The binder covered a largely hydrophobic surface on an Lrp/AsnC family transcriptional regulator from Cellvibrionales, where a helix lay beside an exposed strand edge. The 68-residue minibinder paired its second strand with that edge and rested its second helix alongside. The structures and outcomes here were all computational, with binding predicted rather than measured.

Target sequence: MSLRVFISIKTNQHNEKWASKFKAVVDKIPGVQEVYRMGGETDYLLKAIVKDMPDYDRLYQQLIKADLFDVSAGFVMEEIKYTSELPL

Starting binder: SPGTPYSIVKKMLVEEAEELKKLGVSIEKPQVLELDSKDYTSEEFQDLIDIVRENPQLNASILIKHPQ

Folding the sequences together gives this model.
Amino acid sequence: MSLRVFISIKTNQHNEKWASKFKAVVDKIPGVQEVYRMGGETDYLLKAIVKDMPDYDRLYQQLIKADLFDVSAGFVMEEIKYTSELPL
Amino acid sequence: SPGTPYSIVKKMLVEEAEELKKLGVSIEKPQVLELDSKDYTSEEFQDLIDIVRENPQLNASILIKHPQ
Repeated sequence: MSLRVFISIKTNQHNEKWASKFKAVVDKIPGVQEVYRMGGETDYLLKAIVKDMPDYDRLYQQLIKADLFDVSAGFVMEEIKYTSELPL
Repeated sequence: SPGTPYSIVKKMLVEEAEELKKLGVSIEKPQVLELDSKDYTSEEFQDLIDIVRENPQLNASILIKHPQ
């Protein structure tokens, strides 16, 4: 059974050089499925799927190559609703 | 062993889950377990996630914090 995780990242580097480095890092990480620049207190939100916690640790070790500031990972306990259907 | 973050949290979760199951009730207010990444091994995190997922009466979720 896999683990779905949402990783919240806050950066203290608000410049194009860092943003390019961050994109290059996340583009190389298998399992990172979606990356969004957010409004509010979280700067970036990542949706990832990993096999287990050792696999999450390996993903995290790749992610920190982007020189991150605050990172937290919330694990999905239950999927209440899912659809790929677009609203009309 | 007694006194490690993992052993303390696990004991609390297992005992609470068993008591709630015995009474047939669930915790109403969702609770978030904020766990410091430096206090647990990957295997310990896996075990705690499994416990929480297998015991919905706990109404718990897990958030891993990575200190700088």

Each variant was compared with the parent sequence, the best design up to that point, and its substitutions were kept only where stated.

R53->S, in the binder's helix, ranked better. Arginine had hydrogen-bonded to the backbone of target V76. Serine only grazed target M77, but binder S61 now rested against that methionine, so removing the long side chain may have eased the local fit. S53 entered the parent sequence.

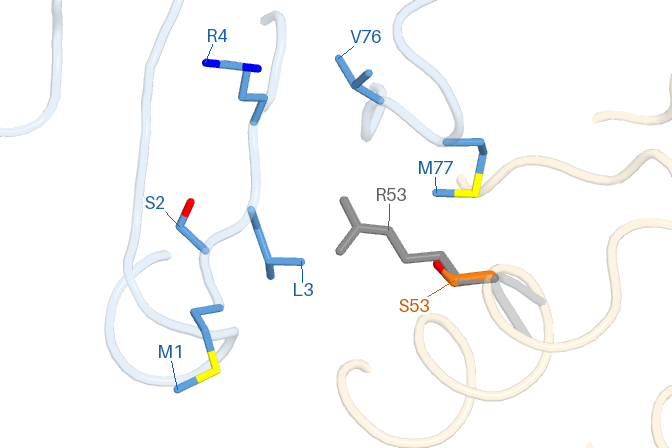
R53->S near target V76 and M77, with the old side chain gray, the new one orange and target residues blue. These views use one predicted model apiece and draw its polar contacts as dashes; a bond that most other predictions lack is treated as absent in the text.

I64->N in the strand and Q68->Y at the binder's tip were strongly disfavored by the calculation. N64 kept the backbone bond to target A73 and contact with target F75, while Y68 lay against target F69. Nearby contacts were both gained and lost. A polar amide in hydrophobic surroundings was a plausible cause, though neither substitution was tested alone.

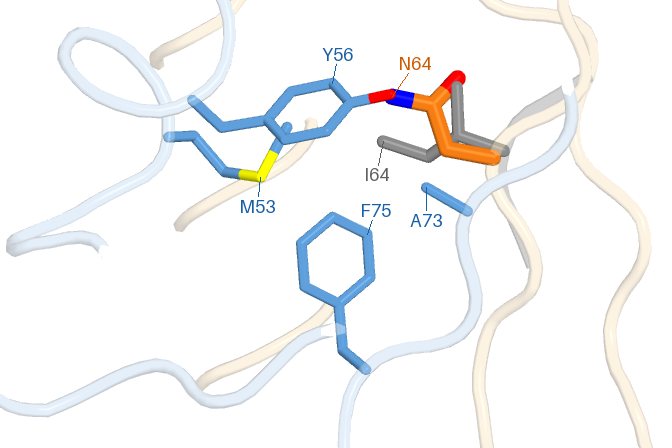
I64->N among target M53, Y56, A73 and F75.

I64->P ranked far worse, and the binder could not be placed reliably. Proline lacks a backbone NH and distorts strands, so it probably disrupted pairing with target A73.

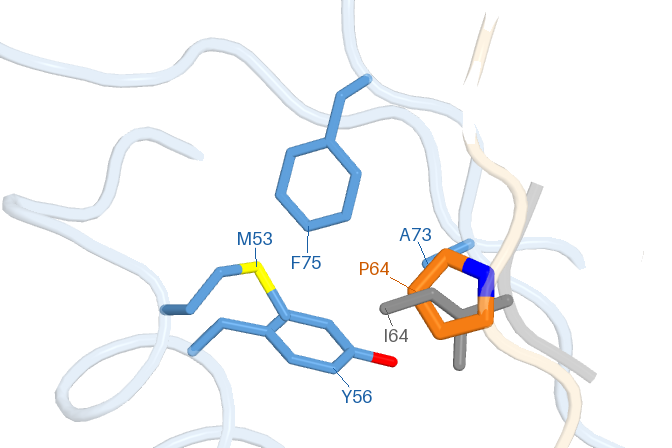
I64->P with target M53, Y56, A73 and F75.

With S42->E in the helix, predicted affinity was much lower. Glutamate still touched target M53 and P54, but brought its negative charge close to target D57, suggesting repulsion.

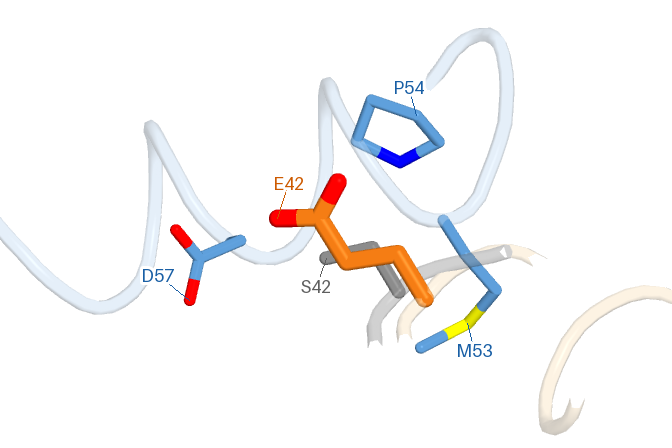
S42->E beside target M53, P54 and D57.

The variant carrying I49->V and K65->D was predicted to bind more weakly. In the helix, the shorter valine retained target L3 and M53 but no longer reached F75. On the strand, D65 gained a hydrogen bond to target S72, which apparently did not make up for the lost packing.

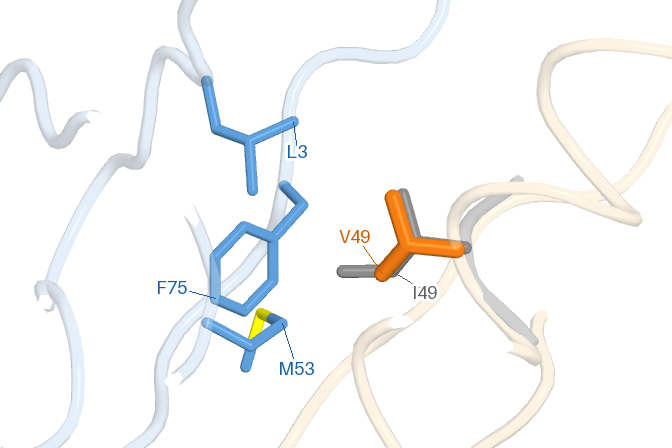
I49->V facing target L3, M53 and F75.

I49->E together with I64->Y ranked far worse. No dependable model of the complex emerged. Both isoleucines had touched target F75, and introducing a charge and a bulky ring there may have spoiled the hydrophobic fit.

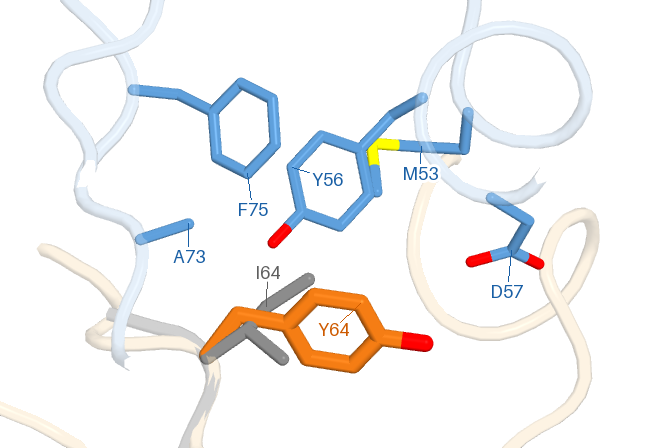
I64->Y near target M53, Y56, D57, A73 and F75.

The pair F45->Y and S61->Y was strongly disfavored by the calculation. Helix position 45 still met target M53, and strand position 61 still met target M77, so the contacts left the drop unexplained.

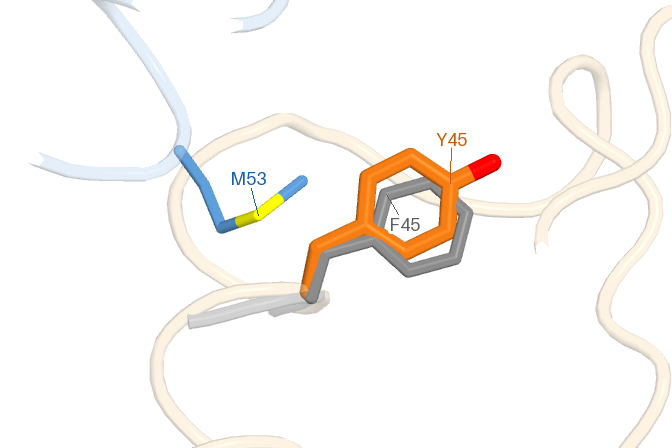
F45->Y beside target M53.

I64->F was predicted to bind much more weakly. The residue kept the backbone pairing and reached target M53, Y56 and A73 as well as F75, but binder V52 lost target M77. Touching more residues need not mean fitting better, and the extra bulk may have shifted the helix.

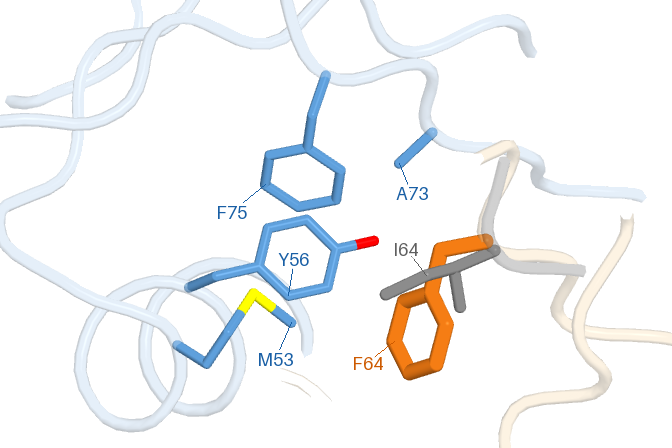
I64->F surrounded by target M53, Y56, A73 and F75.

H66->I, near the strand's end, ranked far worse. Histidine had hydrogen-bonded to target Y56, nestled among Y56, Y60 and V71, and paired with the V71 backbone. With isoleucine the binding arrangement became uncertain, perhaps because it offered neither a flat ring nor a side-chain hydrogen bond.

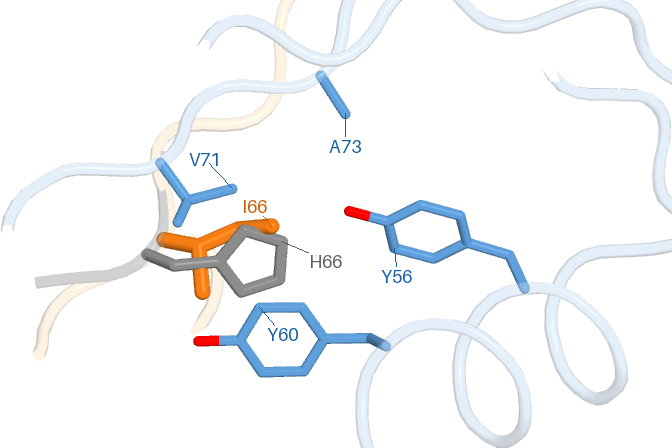
H66->I next to target Y56, Y60 and V71.

For L63->N combined with H66->Y, predicted affinity was lower. Tyrosine preserved the kinds of contact histidine had made, while N63 exchanged packing against target A73 for a hydrogen bond to the backbone of target G74. Either the larger ring or the loss of leucine could have been responsible.

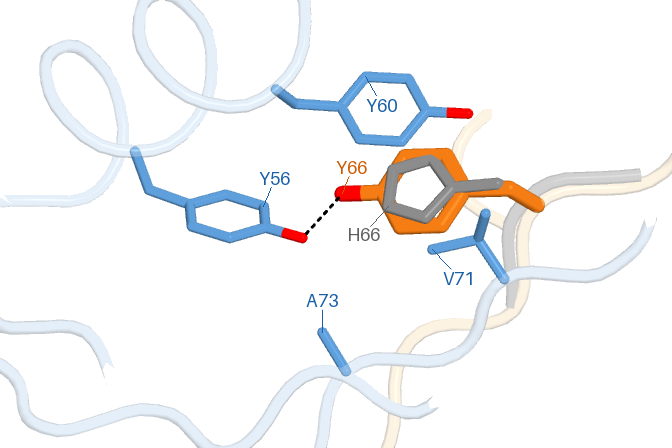
H66->Y next to target Y56, Y60 and V71.

A60->W, on the strand, ranked worse. Like alanine, tryptophan only skimmed target M77. Its large ring gained no real packing, and the contacts showed no clear reason for the decline.

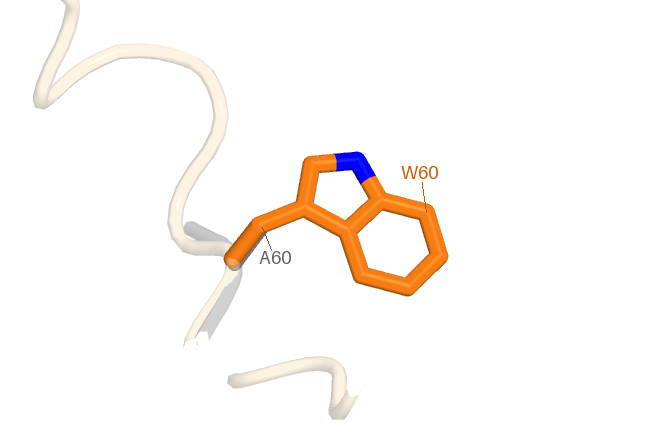
A60->W, with no target residue near enough to draw.

F45->Y alone was disfavored by the calculation. Contact with target M53 persisted, so the added hydroxyl may have been poorly accommodated. The penalty was milder than for the earlier pair, implying that S61->Y had contributed there.

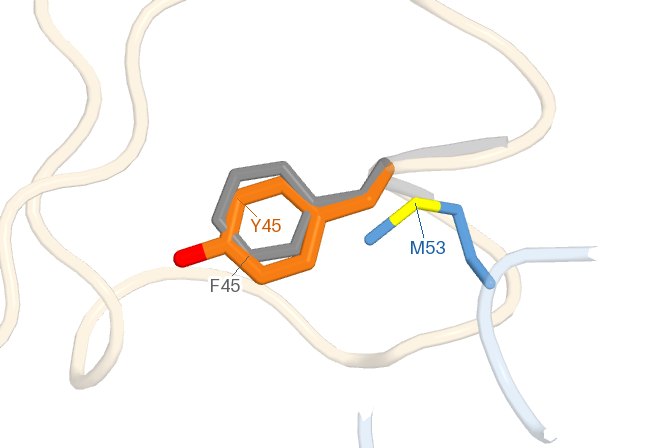
F45->Y with target M53.

S61->T was predicted to bind more weakly. Threonine made a hydrogen bond to the backbone of target F75 but gave up serine's contact with target M77, apparently a poor exchange.

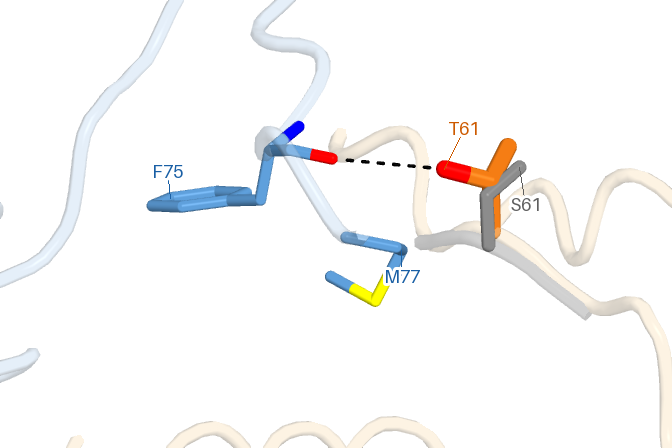
S61->T near target F75 and M77.

S61->F ranked far worse. The ring scarcely reached target M77, and binder L63 lost its contact with target A73, suggesting that bulk here disturbed how the strand lay.

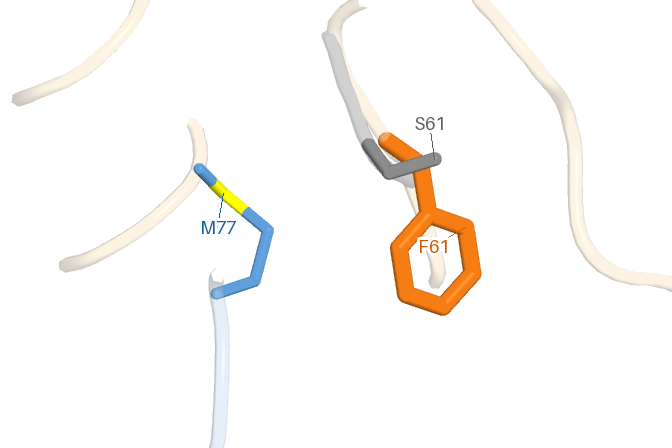
S61->F near target M77.

I49->W with L63->I was predicted to bind more tightly. Tryptophan retained target L3, M53 and F75 and extended to M77, while I63 only brushed the target strand. Binder I64 gained contact with target Y56, K65 with target S72, and Q68 formed a backbone hydrogen bond to target D70, although binder S42 lost target M53. The broad indole plausibly covered the hydrophobic patch better, but its effect was not separated from that of I63. Both substitutions joined the parent sequence.

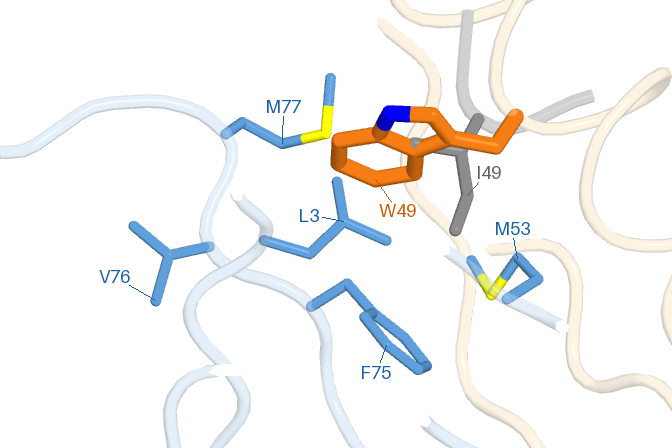
I49->W with target L3, M53, F75, V76 and M77.

Against this new parent sequence, Q46->Y plus I62->S ranked far worse. The complex could no longer be modelled with confidence. Helix residue Q46 had hydrogen-bonded to the backbone of target M53, and strand residue I62 had paired with target F75. Losing the glutamine amide or loosening the strand could each have mattered.

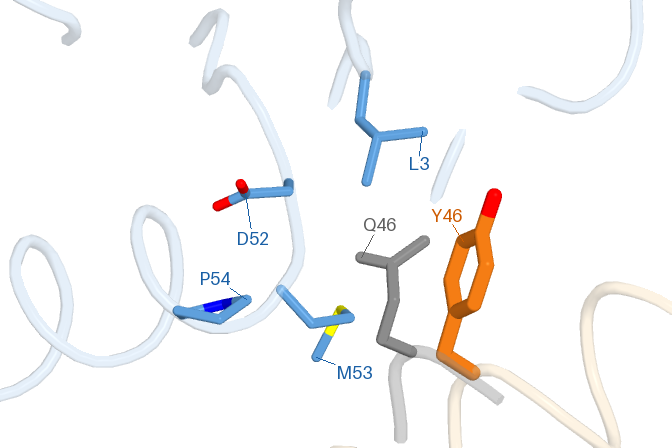
Q46->Y near target L3, D52, M53 and P54.

S61->F, now in the presence of W49 and I63, was disfavored by the calculation. This time the ring did rest against target M77, as serine had, so the contacts did not account for the loss.

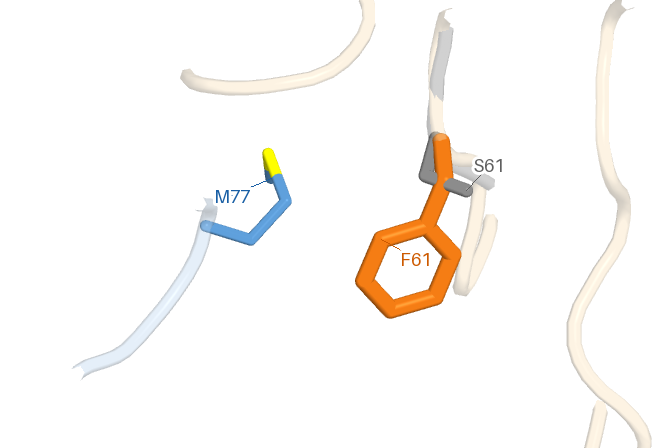
S61->F beside target M77.

For I64->F on the same parent sequence, predicted affinity was much lower. Phenylalanine traded contact with target Y56 for M53, and binder I62 lost its backbone bond to target F75. As before, the ring seemed to fit only at the expense of another part of the interface.

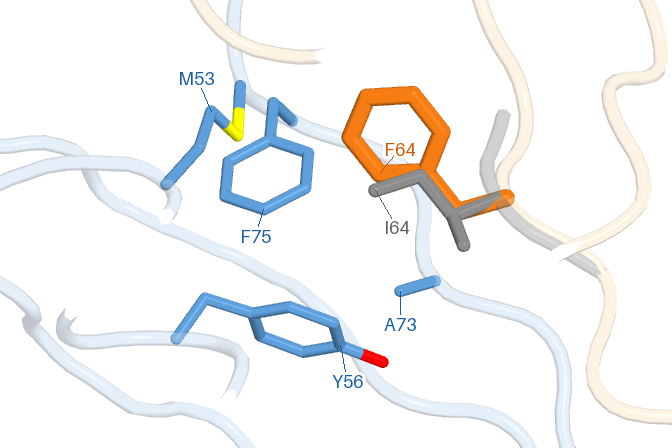
I64->F among target M53, Y56, A73 and F75.

The best design overall carried R53->S, I49->W and L63->I. It ranked far better than the start, and its interface was predicted with confidence.

Final binder: SPGTPYSIVKKMLVEEAEELKKLGVSIEKPQVLELDSKDYTSEEFQDLWDIVSENPQLNASIIIKHPQ

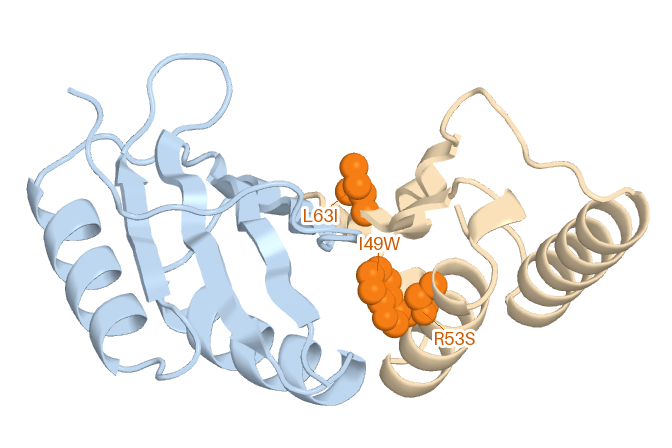
The whole final complex, with the target pale blue, the binder pale orange and side chains changed from the start as orange spheres.

For this target, the predictions favored a binder strand whose backbone at positions 62, 64 and 66 paired with target F75, A73 and V71. Position 64 did best with a medium-sized, branched hydrophobic isoleucine, and position 66 with histidine, a ring able to hydrogen-bond to target Y56. On the helix, they favored F45 and the amide of Q46 against target M53, and a large hydrophobic W49, tested together with I63, spanning target L3, M53, F75 and M77. Small serines were preferred at binder positions 42, 53 and 61.

The predictions argued against a negative charge near target D57, proline or an aromatic ring at binder position 64, an added hydroxyl at 45, and extra bulk at 60 or 61. Variants that put a polar residue at 49 or 64 also ranked poorly, though each carried a second substitution. Overall, the calculation favored covering the hydrophobic patch while preserving the strand pairing, and an extra hydrogen bond was no guarantee of higher predicted affinity.